Target, a metal-dependent hydrolase from Bacteroidota: MNDLELLKYPIGRFAMPTKITDEDVQEYIKILENLPTELTKTVENFDDEKFNTPYRENGWTVQQVITHVAEAHSIAYVRFKQGLEENKIVAKLHNEKKVSDYSGIKNTAVQKALQTITNVHDNWVLDLKSLSEQQLKLSFFYPDAGRQMSLPEFLAIFAWHSKHHFAHIKSLKDRMEW

Starting design, a 63-residue minibinder: SLDHLSPAERRRRIRQIVEDILEHNAAEGLSEEGAMRVAREKYGGELDASDLELAREIIRELL

Predicted starting complex, target first:
Amino acid sequence: MNDLELLKYPIGRFAMPTKITDEDVQEYIKILENLPTELTKTVENFDDEKFNTPYRENGWTVQQVITHVAEAHSIAYVRFKQGLEENKIVAKLHNEKKVSDYSGIKNTAVQKALQTITNVHDNWVLDLKSLSEQQLKLSFFYPDAGRQMSLPEFLAIFAWHSKHHFAHIKSLKDRMEW
Amino acid sequence: SLDHLSPAERRRRIRQIVEDILEHNAAEGLSEEGAMRVAREKYGGELDASDLELAREIIRELL
């Protein structure tokens, strides 16, 4: 793997597992649960210069990565809720907007993106934890991929996507010794 | 708009855009259709129709 490939894919390219166990699903849920806190903590001391730093030459800036995660995971959560409706499951409403403390982050766009990620992931995890073991194996049509997808496959994608972009930022932070 | 670039520079820019899309494409799935949707939605102001067709060709090569 060359240096550029490692910068682009710090945890490797996504490969859908051949078999996804119940333990894997619980790990995916844990990854989703931890992302908002881990991401916020990682960037809590960043100033605008750091937020405007690309994670690789000609890559996205830290701010762009965080904004992308907020957008992508908001869409994913909508798809997940539509999948529950498709399977006639009434999701509990966990819609309270929890006020998070981003006082160390002056960048308004990043604050808003982190708040979005926190709200989406918190509600998503609560919904996931309310599902029975059998319901966690449901399938639904995923329009973005144009096919039926199982919930375990869907979670594998977004657990990887969470770690993938977290690793972009964390690896940059470590390389720059911030 | 890429109209100010030479043909070689234009192709390099479009390849860079495609590589960035594939790098970040989990929400759209790992498909040509998903990647093209992102290209049109996020870069449609920069890429004209011929640029988008070249982007599709490059996506096919990289997938």

The target site combined a histidine cluster (His68, His161, His164, His165, His168) with aromatic and aliphatic side chains, including Tyr9, Phe14, Ile157, Phe158 and Trp160. It also took in the loop from Tyr55 to Trp60 and the stretch from Tyr142 to Met149, and its charged residues included Lys8, Arg56, Glu71 and Asp144. Nothing was measured in a lab: every structure and outcome here was computed.

## Round 1: His24 to Gln

Changing His24 to Gln in the binder's first helix underperformed the starting design in silico. Neither version could be placed reliably on the target, so contacts offered no explanation. The starting design remained the running best.

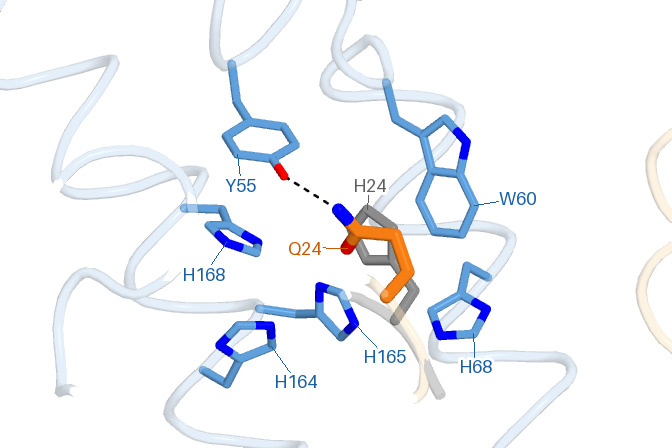
His24 to Gln, with the old side chain in gray, the new one in orange and target residues, including Tyr55, Trp60 and His68, in blue. Throughout, dashed lines are the polar contacts of just the one model drawn; the text counts only contacts that most of the models share.

## Round 2: Ala27 to Ser

Ala27 to Ser, in the second helix, left computed binding about level. The mutation added a hydroxyl to a small side chain, but the pose stayed uncertain and it was not kept.

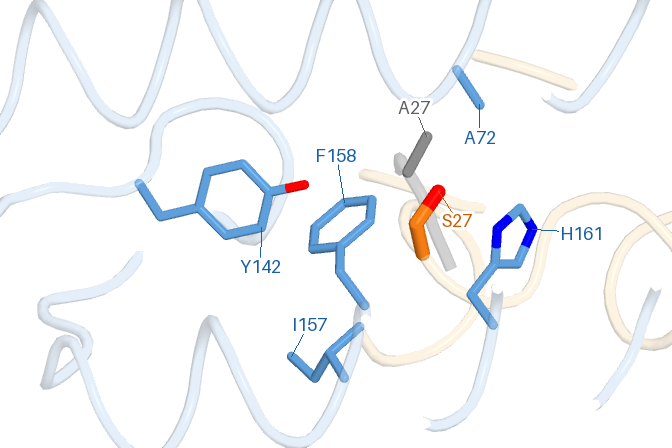
Ala27 to Ser, with target residues including Ile157, Phe158 and His161.

## Round 3: His24 to Ser

With His24 to Ser, the design came out behind in the prediction and was set aside. Serine is short and a weak helix former, though without a dependable pose the cause remained open.

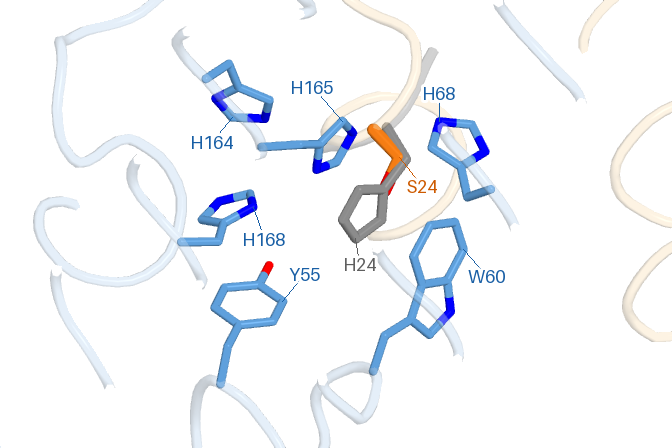
His24 to Ser, with target residues including Tyr55, Trp60 and His165.

## Round 4: Ala26 to Leu

Ala26 to Leu, in the second helix, was predicted to be tolerated, with no gain. The larger hydrophobic side chain did not settle the binder on the target, and alanine stayed.

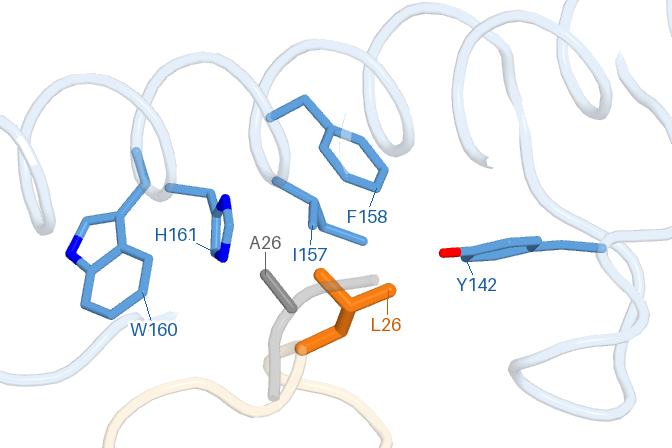
Ala26 to Leu, with target residues including Ile157, Trp160 and His161.

## Round 5: Ala26 to Trp

Ala26 to Trp roughly matched the running best in silico. Even a large aromatic ring here left the placement unresolved, so the starting design was retained.

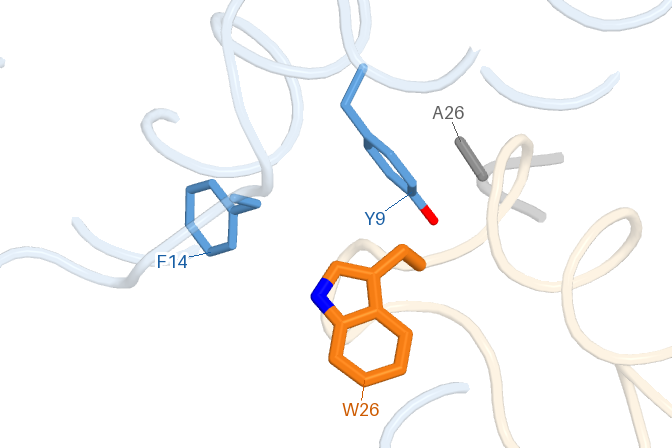
Ala26 to Trp, with the old binder laid onto the new pose and target Tyr9 and Phe14 drawn.

## Round 6: Glu23 to Arg

Glu23 to Arg reversed a charge in the first helix, and computed binding went down. There was no trustworthy pose to tie the loss to a particular target charge. The mutation was dropped.

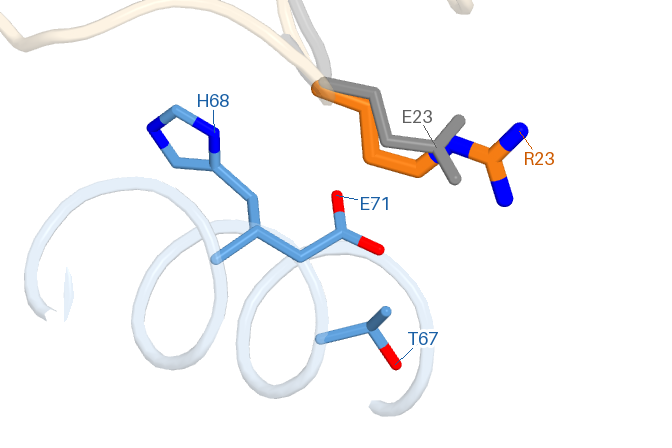
Glu23 to Arg, with the old binder laid onto the new pose and target Thr67, His68 and Glu71 drawn.

## Round 7: Glu23 to Met

Glu23 to Met was predicted to be damaging and was discarded. That both a positive and a neutral replacement lost ground suggested the acid was useful, although the complex was still too uncertain to show how.

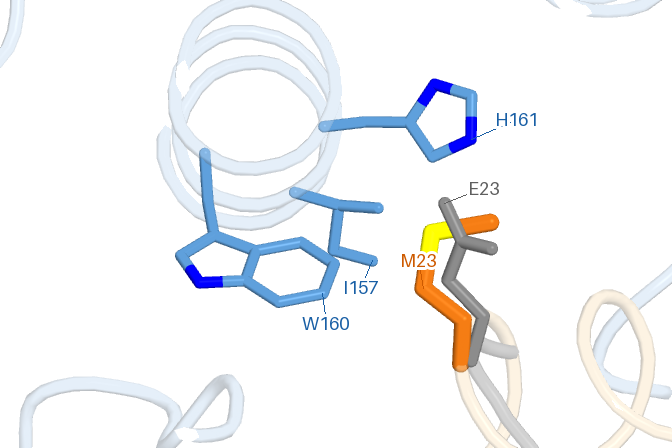
Glu23 to Met, with the old binder laid onto the new pose and target Ile157, Trp160 and His161 drawn.

## Round 8: Ser31 to Phe

Ser31 to Phe, in the loop between the second and third helices, outperformed the starting design in silico by a wide margin and became the running best. The binder now had a well-defined pose, with the new ring resting against target Tyr142, Asp144, Ala145, Met149 and Ile157. Phenylalanine can bury this largely nonpolar patch in a way that a small, polar serine cannot, and it probably supplied the anchor the design had lacked.

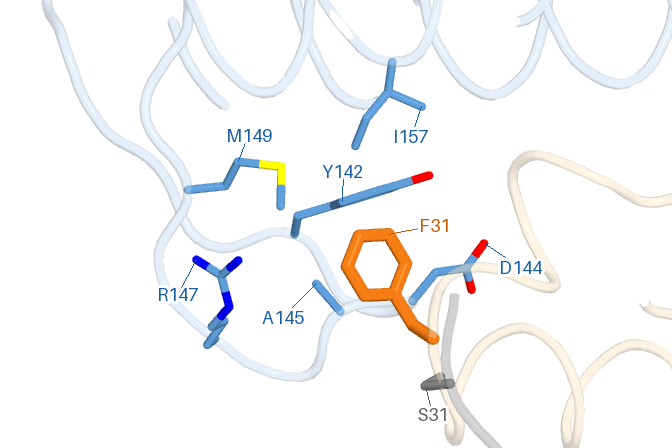
Ser31 to Phe, with target residues including Tyr142, Met149 and Ile157.

## Round 9: Gly34 to Val

Gly34 to Val, in the third helix, sent computed binding sharply down and was not kept. Glycine had formed a backbone-to-backbone hydrogen bond with target Asp144, whereas valine merely pressed against that residue, and binder Phe31 lost touch with it. The branched side chain likely held the backbones apart. New contacts from binder Glu23 to target Tyr9 and binder Ala27 to target Ile157 did not compensate.

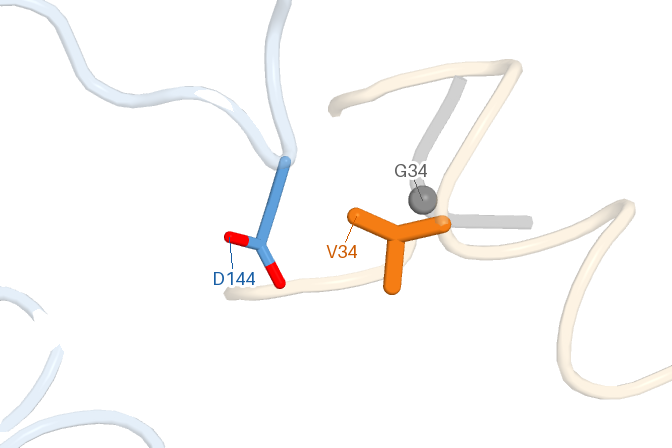
Gly34 to Val, with target Asp144.

## Round 10: Leu22 to Met and Phe31 to Leu

The pair Leu22 to Met and Phe31 to Leu came out far behind in the prediction, and neither was carried forward. Position 22, in the first helix, only grazed target Tyr9 before and after. Of the ring's former target partners, Leu31 kept just Ala145.

Binder Ala27 also lost target Phe158 and His161, while new polar contacts included a salt bridge from binder Glu19 to target Lys8. The shrunken anchor seemed the likelier cause, but the mutations were not tested separately.

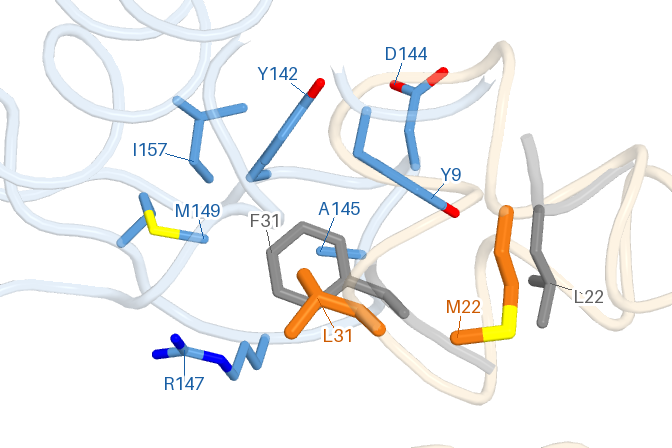
Phe31 to Leu and Leu22 to Met, with target residues including Tyr9, Tyr142 and Ala145.

## Round 11: Glu23 to Gln and Asn25 to Leu

Together, Glu23 to Gln and Asn25 to Leu were predicted to be severely damaging, so the running best stood. Glu23 had lain against target Lys8, hydrogen bonded to Tyr55 and formed a salt bridge with Arg56. Binder Asn25, in the loop after the first helix, had only brushed target Trp60 and His68.

The variant no longer had a reliable pose. Glutamine cannot form the salt bridge, an explanation that fitted the other losses at position 23, although the leucine may have contributed.

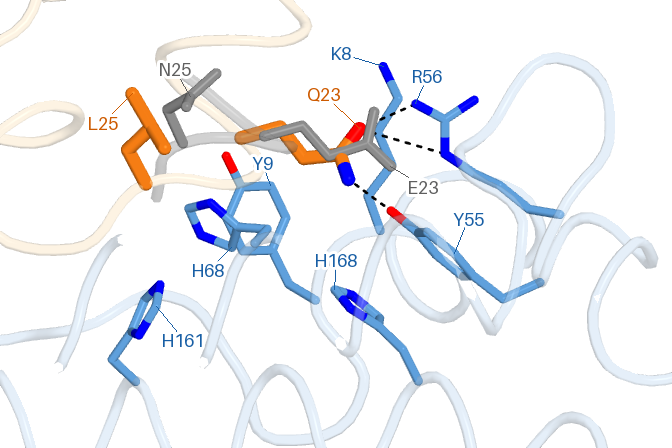
Glu23 to Gln and Asn25 to Leu, with target residues including Tyr55, Arg56 and His68.

## Round 12: Glu33 to Lys

With Glu33 to Lys, in the third helix, computed binding went up, and the mutation joined Phe31 in the running best. Glutamate had sat against target Asp144, while lysine lay against target Gly146. Removing an acid from beside another acid plausibly relieved repulsion. Elsewhere, binder Glu23 gained a backbone hydrogen bond to target Tyr9 and packing with Tyr55, and binder His24 gained a hydrogen bond to the backbone of target Trp60.

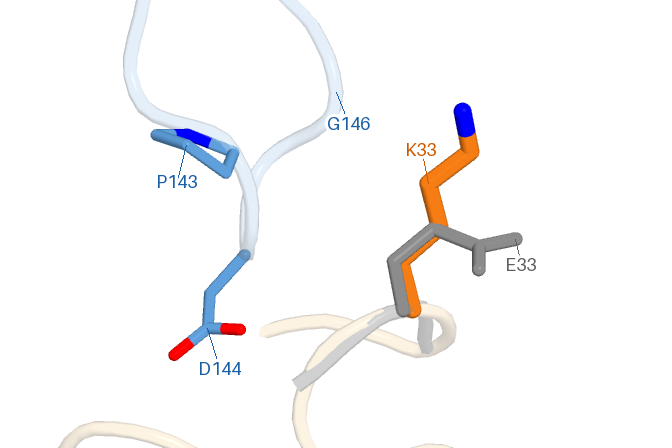
Glu33 to Lys, with target Pro143, Asp144 and Gly146.

## Round 13: His24 to Gln and Asn25 to Tyr

Combining His24 to Gln with Asn25 to Tyr was predicted to be advantageous, and both entered the running best. Gln24 preserved histidine's hydrogen bonds to target Tyr55, Trp60, His68 and His165, but gave up packing against Tyr55 and Gly59. Tyr25 leaned on target Trp60 and His68, which asparagine had scarcely reached, and binder Glu23 added packing with target Tyr9.

The added aromatic contact may explain the gain. Gln24 alone had lost ground in round 1, but in a design without a settled pose, so the credit could not be divided.

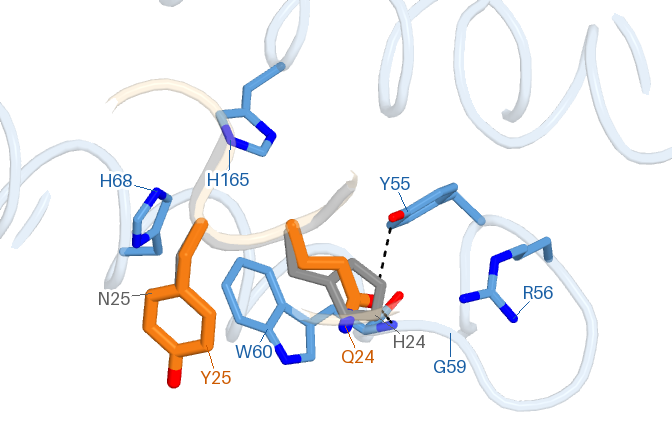
His24 to Gln and Asn25 to Tyr, with target residues including Tyr55, Trp60 and His68.

## Round 14: Phe31 to Asp

Phe31 to Asp underperformed heavily in silico and was rejected. The binder could no longer be placed with confidence. Aspartate removed the ring that had covered target Tyr142, Met149 and Ile157, and in the old pose it would presumably have put a negative charge on nonpolar surface beside target Asp144.

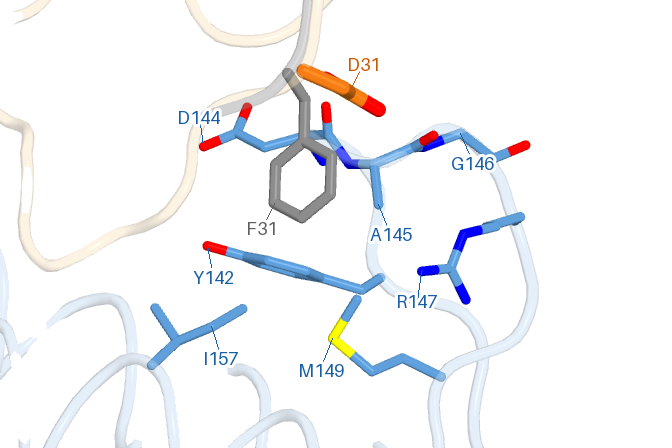
Phe31 to Asp, with the variant laid onto the earlier design's pose and target residues including Tyr142, Asp144 and Met149.

## Round 15: Ala26 to Tyr and Lys42 to Tyr

When Ala26 to Tyr was paired with Lys42 to Tyr, computed binding went down steeply, and both were dropped. Ala26 had touched target Trp160. Tyr26 also reached target Tyr9, Arg13, Phe14 and His164, and hydrogen bonded to the Phe14 backbone. In the binder's third helix, however, Lys42's salt bridge with target Glu71 gave way to a glancing contact.

The lost ion pair, crowding at position 26, or both could have been responsible. Bulk at 26 had been tolerated earlier, but only before the pose was defined.

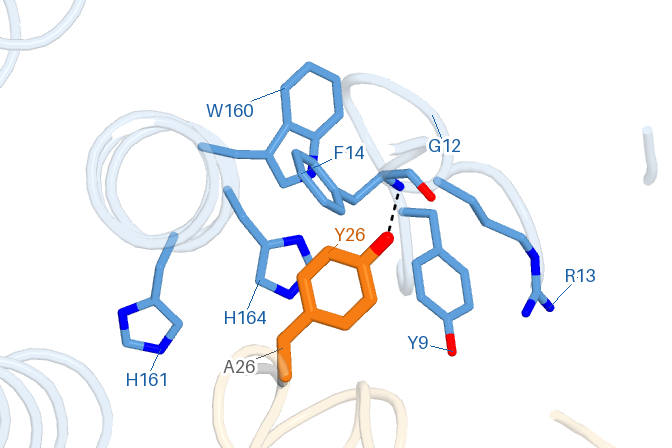
Ala26 to Tyr, with target residues including Tyr9, Phe14 and Trp160.

## Round 16: Glu19 to Met and Phe31 to Tyr

A design carrying Glu19 to Met and Phe31 to Tyr came out far behind the running best in the prediction and was abandoned. Its pose became uncertain. Glu19, in the first helix, had made only marginal contact with target Lys8, so suspicion fell on the tyrosine hydroxyl, which may be costly to bury where phenylalanine sat. The paired change left this unproven.

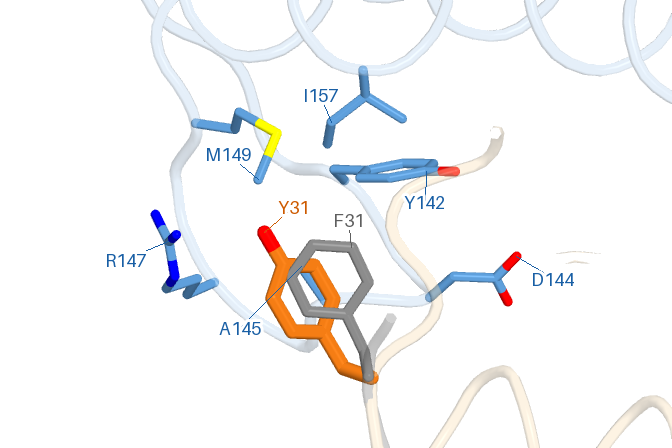
Phe31 to Tyr, with the variant laid onto the earlier design's pose and target residues including Tyr142, Met149 and Ile157.

## Round 17: Leu22 to Phe

Leu22 to Phe made little difference to computed binding and was not adopted. Like leucine, the ring only skimmed target Tyr9, suggesting a position at the edge of the interface.

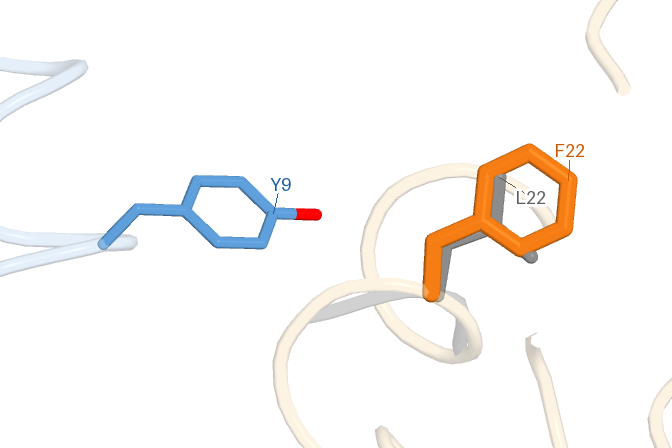
Leu22 to Phe, with target Tyr9.

## Round 18: Leu30 to Met

Leu30 to Met, in the second helix, was predicted to be tolerated but did not displace the running best. Methionine kept leucine's contacts with target Phe14 and Ile157 and added Trp160, while binder Lys33 lost target Gly146. Either hydrophobic side chain appeared adequate here.

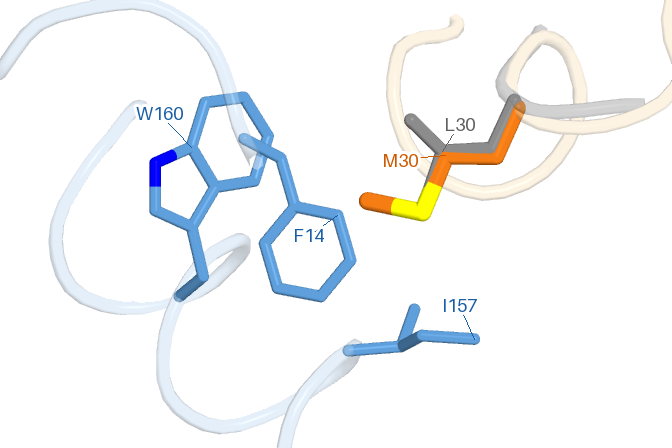
Leu30 to Met, with target Phe14, Ile157 and Trp160.

## The best design and what the target favored

The best design overall came from round 13: SLDHLSPAERRRRIRQIVEDILEQYAAEGLFEKGAMRVAREKYGGELDASDLELAREIIRELL

It carried His24 to Gln, Asn25 to Tyr, Ser31 to Phe and Glu33 to Lys. It far outperformed the start in silico and had a confidently predicted interface.

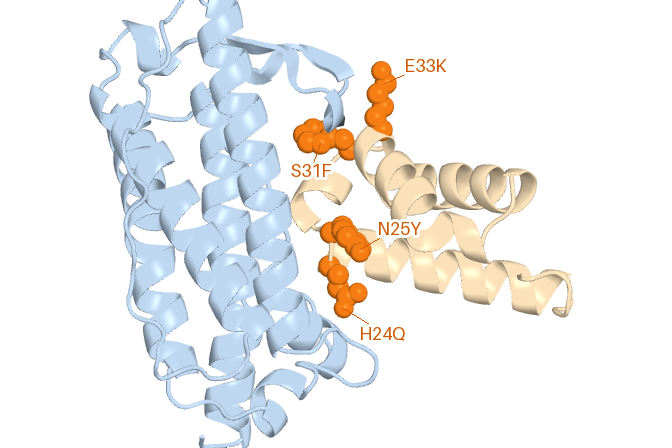
The whole final complex, with the target in pale blue, the binder in pale orange and side chains that differ from the start as orange spheres.

Above all, the predictions favored phenylalanine at binder position 31, against target Tyr142, Met149 and Ile157. Around target Asp144, they favored a binder with glycine at 34 for close backbone approach and lysine over glutamate at 33. Binder Arg37, never varied, formed a salt bridge with that aspartate.

At the target's Tyr55 to Trp60 loop, the favored binder offered acids at 20 (also unvaried) and 23 to Arg56, a hydrogen-bonding side chain at 24, and tyrosine at 25 against Trp60 and His68. Binder Ala26, Ala27 and Leu30 supplied nonpolar contact, with methionine also acceptable at 30, and Lys42 paired with target Glu71.

The predictions argued against aspartate at binder position 31, valine at 34 and removing the acid at 23. Leucine or tyrosine at 31, leucine at 25, and tyrosine at 26 or 42 also looked best avoided, though that evidence came only from paired mutations.